Student: The target is a bacterial glutamyl-tRNA amidotransferase, possibly just one domain: MNLKEQLQKDLVTAMKAHDEVKTNVVRLLRGSIKKQEIDTRHELSPDEMIGVLTNAAKQRRDSIEAYAKGNRADLVAQETAELEIIQSYLPKEMTREEIEKVVIETITETGAQGLKDLGKVMSVAMSKVKGRADGKEVQSLVRSKLS

The starting design is a 76-residue minibinder: SEDEDEDEDEPPYLAALRVSDREFREGIAQGRRLLREAGVSPGESRRLLRALSRAPRHLRERAIAMFISIVDDLAQ

The two are predicted to dock like this:
Amino acid sequence: MNLKEQLQKDLVTAMKAHDEVKTNVVRLLRGSIKKQEIDTRHELSPDEMIGVLTNAAKQRRDSIEAYAKGNRADLVAQETAELEIIQSYLPKEMTREEIEKVVIETITETGAQGLKDLGKVMSVAMSKVKGRADGKEVQSLVRSKLS
Amino acid sequence: SEDEDEDEDEPPYLAALRVSDREFREGIAQGRRLLREAGVSPGESRRLLRALSRAPRHLRERAIAMFISIVDDLAQ
């Protein structure tokens, strides 16, 4: 079942269960996918939809940080619950060990020898991890291996 | 507080969550086009667009996404 079909099924299920938080999050995700389809003028591929959901998760992480600065633990809890729902649709996040393996493979494949090659390595590595890893963590590992 | 929904009272720690006014105006214009394409009545369109335009600054991105989900459902 593709992601659009799963979101539609989950919307119906969440509404019937009176799960207001999940209903709201699923509606927002469907709206975000539709907005991107309008902007790009084509139906999104599975990878493009993962990108939309990854951005939605990032929005929740940014909100958690902001609300924490405002001492709003109530809003932090709300955003955390939404983030967990969004993450349930994303591929399982890679461990540091898995990310490191991808980085080493990418360095070998690109023939990278130093920090001058950082951009080339990052381009390939990020395409391989596709939303399963934080770009900053990937970059930190790449820089460490190329230094 | 009930003041949390007003743009003028938005706490400073939320500034990083805001989209630009330009991006928000573009979202509203996109929304207006979608309502026309879906055949939504002028009265209903005005109501939906007004609700979108009143979204708190830090929630505007989500407001646009929810708005599009609603209009897409109306077009079905």

How does it sit?

Tutor: The binder's helix 4 lies along the target helix spanning R27 to K35, while its R62 reaches the target's E79 and E82. Binder helix 1 rests against the target's D62 to G70, and helix 2 meets target I38 and D39. All structures and binding outcomes here are computational estimates, and none has been measured.

Student: What does E61->D do to the binder?

Tutor: It is predicted to be neutral. E61 in helix 4 leans on the target's Q59, which the shorter aspartate only grazes, so that contact seems to matter little. The starting design stays the parent.

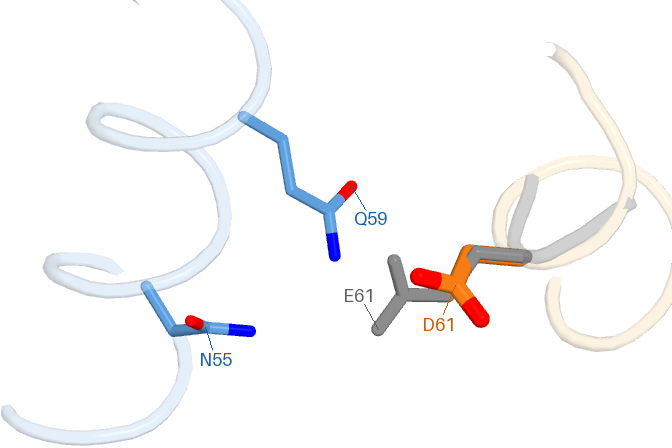
E61->D near target N55 and Q59, with the old side chain gray, the new one orange and target residues blue. Dashes in these pictures mark polar contacts in a single prediction; the description keeps to bonds found in a majority of the models.

Student: And Q30->N, in helix 2?

Tutor: Predicted affinity is essentially unchanged. Glutamine touches target I38 and hydrogen-bonds to D39, whereas asparagine just brushes D39. Those contacts look dispensable, but nothing is gained or kept.

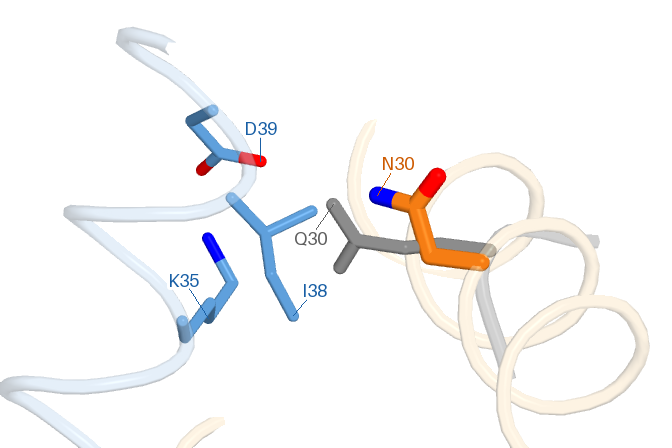
Q30->N beside target K35, I38 and D39.

Student: What about E4->G/Q30->E/L59->H/I68->M?

Tutor: That variant scores below the parent. Binder E30 loses the hydrogen bond to target D39 and puts an acid near it, which may be the cost. Methionine at 68 keeps target K34 and K35 and adds G31, while positions 4 and 59 contribute little contact either way.

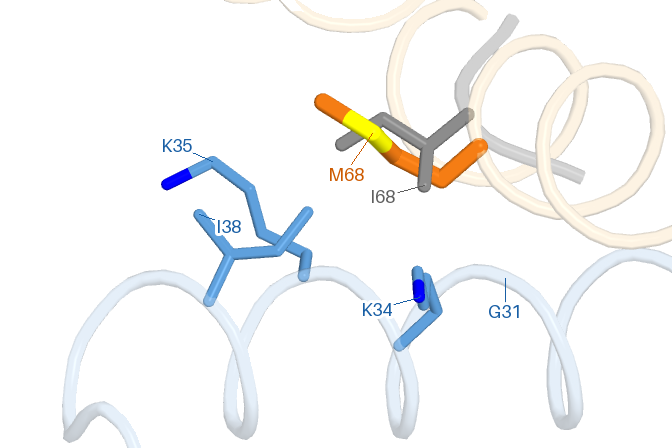
I68->M among target G31, K34, K35 and I38.

Student: How does Y13->R/R62->V/A65->V/I68->G fare?

Tutor: Predicted affinity falls sharply, and the binder cannot be placed reliably. Valine cannot reproduce R62's salt bridges to target E79 and E82, and glycine removes the side chain lying against target K34 and K35. Either could contribute.

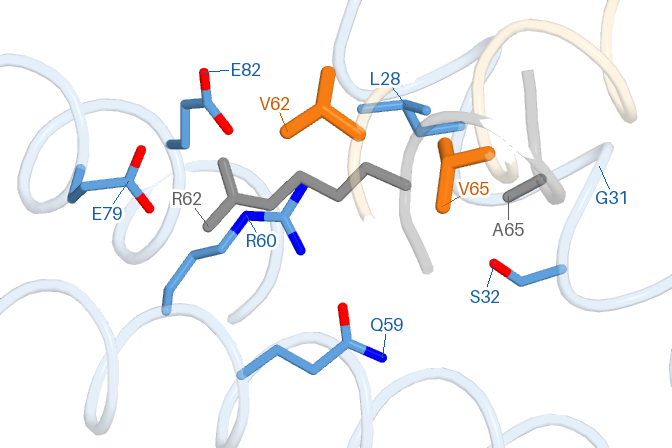
R62->V and A65->V laid onto the parent's pose, near target L28, S32, E79 and E82.

Student: Next is Y13->F/L17->M/R62->Q/M66->R.

Tutor: This is computed to be strongly unfavorable, with no dependable binding mode. Glutamine lacks the charge that pairs binder R62 with the target's acids. An arginine replacing M66 would also face target R27 and L28, trading hydrophobic contact for possible repulsion.

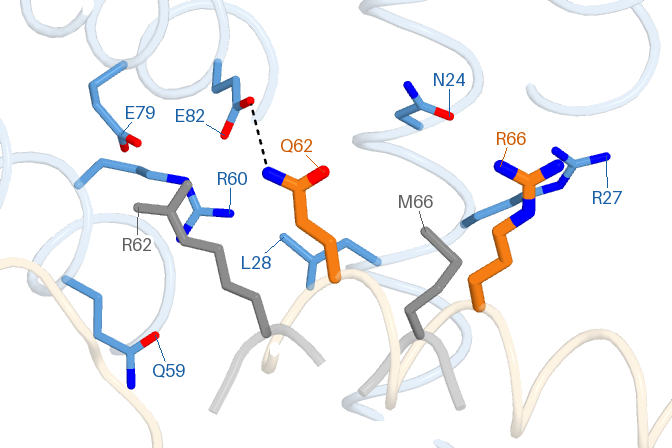
R62->Q and M66->R with target R27, L28, E79 and E82.

Student: And Q30->R/H58->W/S69->E/I70->E?

Tutor: It scores far below the parent, and its placement is uncertain. Tryptophan may disrupt the hydrogen bond from the binder's loop residue H58 to target Y67. Binder I70 makes no lasting target contact, so a charge there might instead disturb the fold.

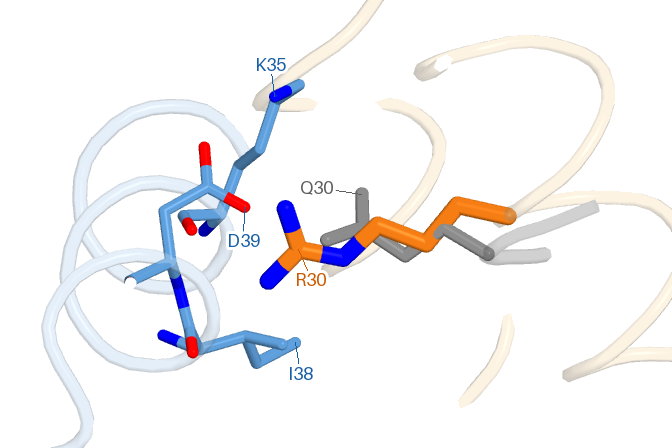
Q30->R laid onto the parent's pose, beside target K35, I38 and D39.

Student: What happens with Q30->W/R62->K/I64->L/D72->A?

Tutor: Predicted affinity is lower. Lysine at 62 keeps the salt bridges to target E79 and E82 but loses the hydrogen bond to S63. Alanine at 72 gives up the salt bridge to target K34, and tryptophan at 30 only skims D39. Leucine at 64 still meets target K35, so the lost polar contacts are likelier causes.

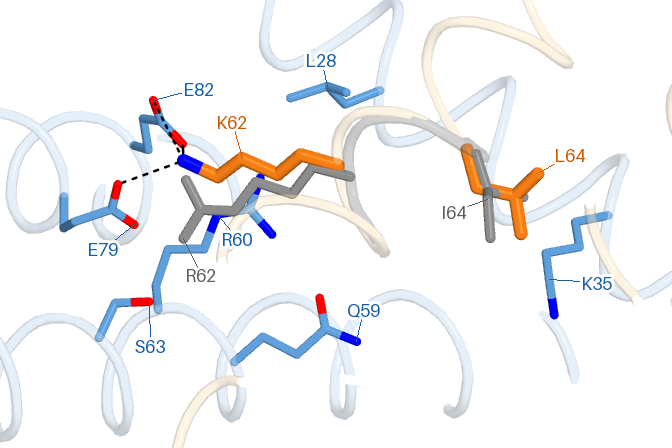
R62->K and I64->L with target K35, S63, E79 and E82.

Student: How about Y13->H/L14->D/E61->T/D72->E?

Tutor: The set is predicted to be severely deleterious, leaving no trustworthy arrangement. In the parent, Y13 and L14 cover the target's Y67. A smaller ring and a charged aspartate would plausibly spoil that hydrophobic patch.

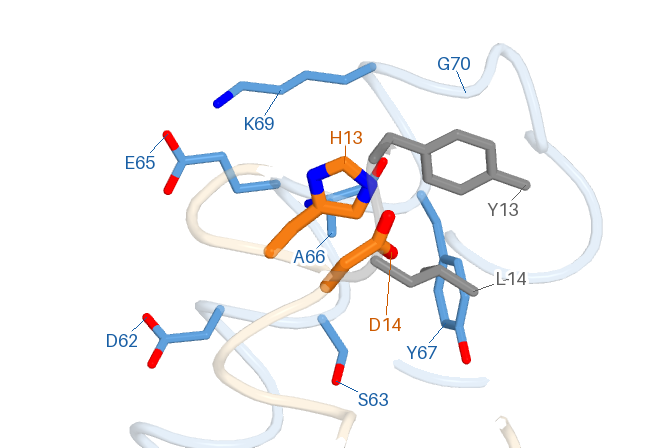
Y13->H and L14->D laid onto the parent's pose, facing target A66, Y67 and G70.

Student: And E4->K/Y13->L/R62->Y/I68->L?

Tutor: Predicted affinity drops steeply, and the complex is poorly defined. Tyrosine cannot form R62's salt bridges, and leucine lacks Y13's broad ring against target A66, Y67 and G70. Each variant that removes the charge at binder position 62 also changes Y13, so their effects cannot be separated.

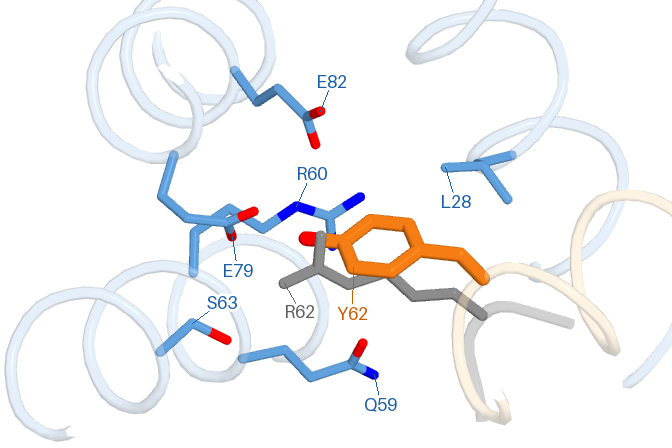
R62->Y laid onto the parent's pose, near target R60, S63, E79 and E82.

Student: What does L14->K/L34->I/L59->Q/E61->L give?

Tutor: A much lower predicted affinity, without a credible docked structure. Binder L14 against target Y67 becomes charged, and L34 against target I38 changes shape. Both could loosen hydrophobic packing, though that is only an inference.

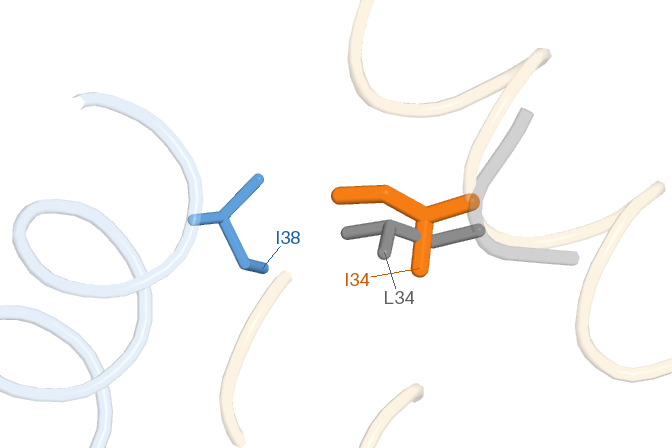
L34->I next to target I38.

Student: Then E4->F/L14->V/L34->K/A65->E?

Tutor: It is computed to be very unfavorable, and no placement is convincing. Valine shortens the side chain meeting target Y67, lysine brings a charge to target I38, and glutamate would crowd a charge against target S32, where A65 sits closely.

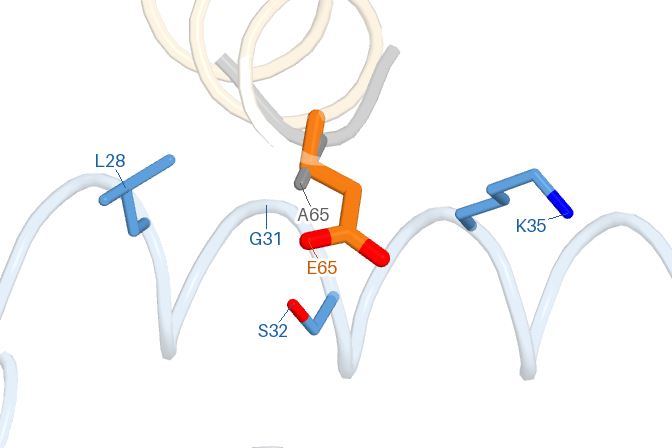
A65->E facing target L28, G31, S32 and K35.

Student: What about A65->L alone?

Tutor: Predicted affinity rises. Alanine touches the target's S32, whereas leucine spans G31, S32 and K35. Glycine has no side chain, so leucine probably fills space left open on that helix. Binder Q30 also gains a hydrogen bond to target K35, and M66 reaches target N24. This variant becomes the parent.

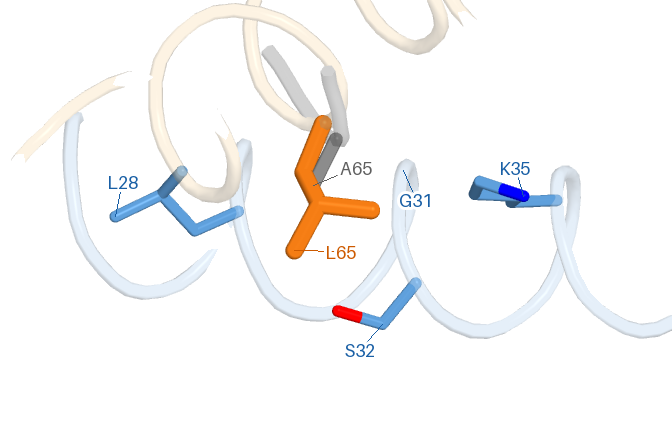
A65->L against target L28, G31, S32 and K35.

Student: From there, Q30->R/I64->E/L65->A/S69->D?

Tutor: That scores below the new parent. Returning to alanine at 65 undoes the leucine's packing, a likely cost. Arginine at 30 pairs with target D39 but sits near the like-charged K35. Aspartate at 69 forms salt bridges to target R27 and R30, yet any benefit is outweighed.

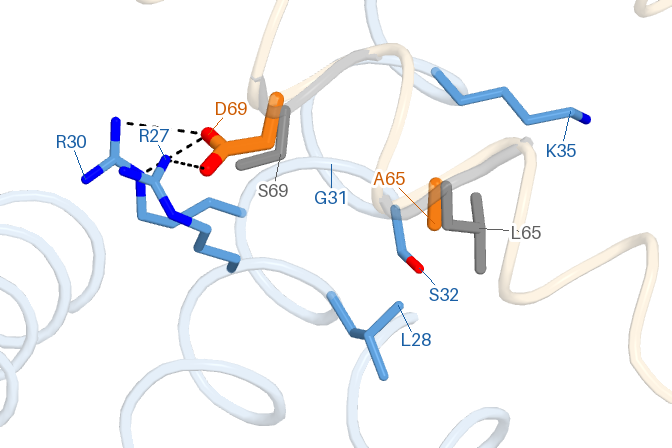
L65->A and S69->D along target R27, R30, G31 and S32.

Student: And V19->I/L35->V/E44->T/S69->D?

Tutor: The combination is predicted to be beneficial and becomes the parent. Binder S69 hydrogen-bonds to the backbone of target R27; aspartate instead forms salt bridges with R27 and R30, this time with L65 in place. Binder D73 also picks up R27, while I64 eases away from target K35. The other substitutions lie off the interface, so D69 is the likeliest cause, though it is not tested alone.

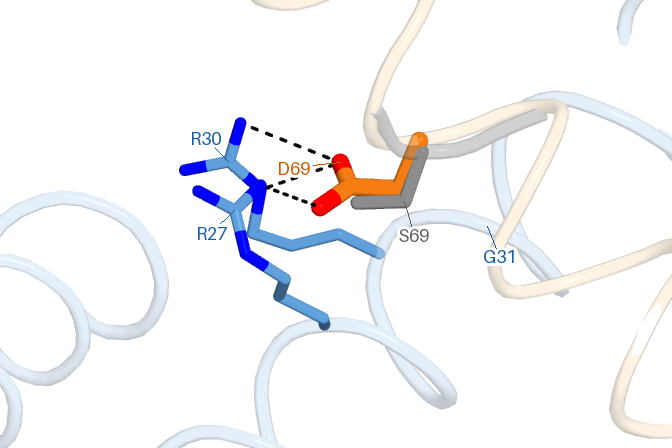
S69->D beside target R27, R30 and G31.

Student: How does L34->A/L59->Y/E61->Y/M66->A compare?

Tutor: Predicted affinity is far lower. Alanine at 34 no longer reaches target I38, and alanine at 66 gives up most of methionine's contact with target N24, R27 and L28. The hydrogen bonds from binder E61 to target Q59 and from binder H58 to target Y67 also disappear. Lost packing probably explains much of this.

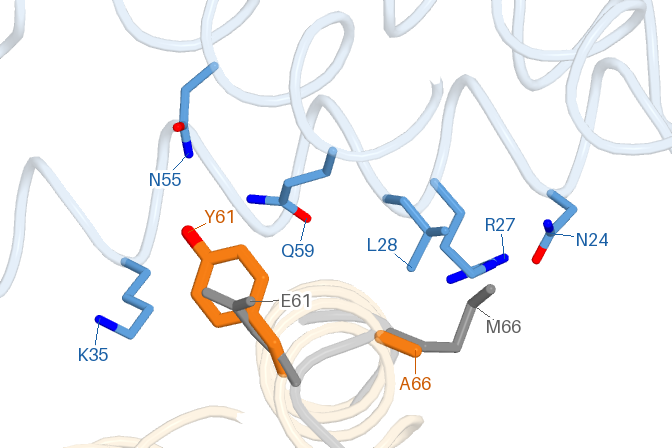
M66->A and E61->Y with target N24, R27, L28 and Q59.

Student: What of A29->E/V35->A/L65->P/D69->A?

Tutor: It is computed to be unfavorable. Alanine at 69 forfeits the salt bridges to target R27 and R30. Proline at 65 still touches target G31 and S32 but loses K35, and may strain helix 4. Binder positions 29 and 35 remain off the interface.

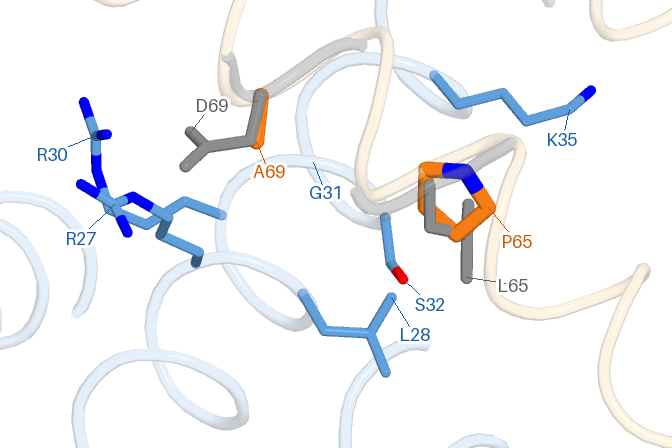
L65->P and D69->A along target R27, R30, G31, S32 and K35.

Student: And L17->I/L59->P/I64->M/D69->P?

Tutor: Predicted affinity plunges, and the binder's position becomes unreliable. Proline at 69 removes the acid and probably distorts helix 4. Isoleucine at 17 may also fit differently where leucine lies against target D62, S63 and A66.

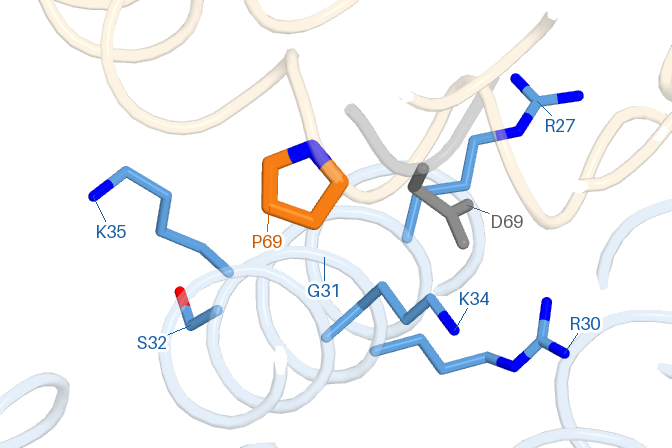
D69->P near target R27, R30 and G31.

Student: What does I70->L do?

Tutor: It scores level with the parent and is not kept. Leucine settles against target R27, which isoleucine only brushes, and binder I64 regains target K35. Evidently extra contact need not raise predicted affinity.

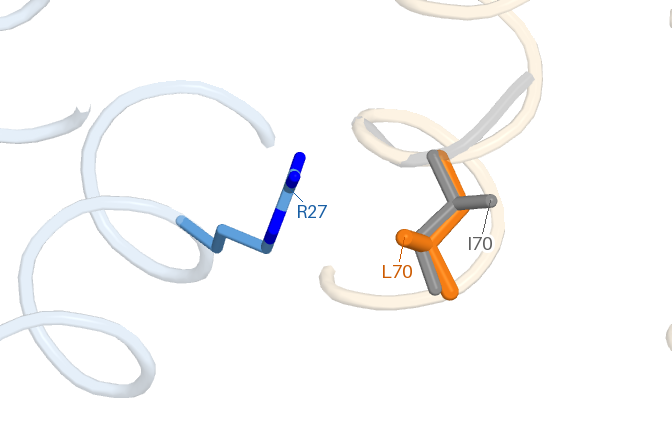
I70->L next to target R27.

Student: And D69->E?

Tutor: That is predicted to be neutral, so aspartate stays. Glutamate preserves the salt bridges to target R27 and R30 and adds contact with G31, suggesting that charge matters more here than length.

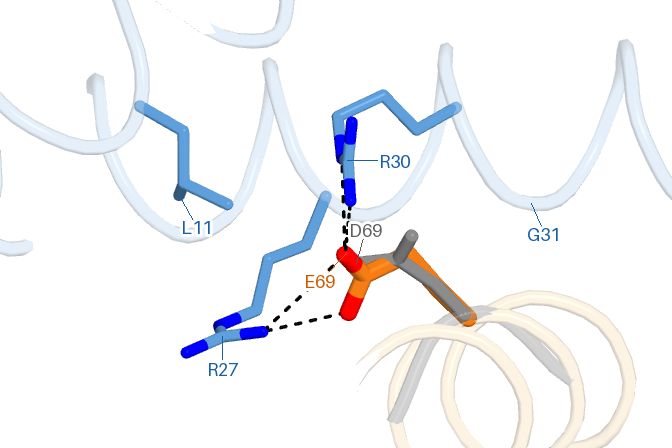
D69->E with target R27, R30 and G31.

Student: Which design comes out best overall?

Tutor: The one carrying V19->I/L35->V/E44->T/A65->L/S69->D, whose interface is confidently modelled and whose predicted affinity is far higher than the starting design's.

Its sequence is: SEDEDEDEDEPPYLAALRISDREFREGIAQGRRLVREAGVSPGTSRRLLRALSRAPRHLRERAILMFIDIVDDLAQ

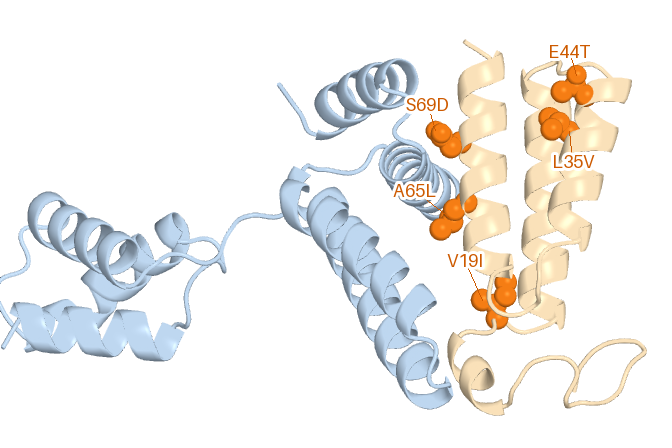
The whole final complex, with the target pale blue, the binder pale orange and side chains that differ from the start as orange spheres.

Student: So what does this target want from a binder?

Tutor: The predictions favor a helix that combines hydrophobic packing with acidic side chains facing the target's basic stretch. Leucine at binder position 65, over target G31, S32 and K35, is the best-isolated gain. An acid at 69, either aspartate or glutamate, suits target R27 and R30, with binder D72 and D73 extending the pairing to target K34, R27 and R30.

They also favor keeping binder R62 for target E79 and E82, H58 for target Y67, and hydrophobic side chains at 13, 14, 17, 34, 66 and 68, although that evidence comes from combined substitutions. Binder positions 30, 61 and 70 tolerate conservative changes. The things to avoid appear to be charging or shrinking the hydrophobic contacts, removing the paired charges, and putting proline in helix 4.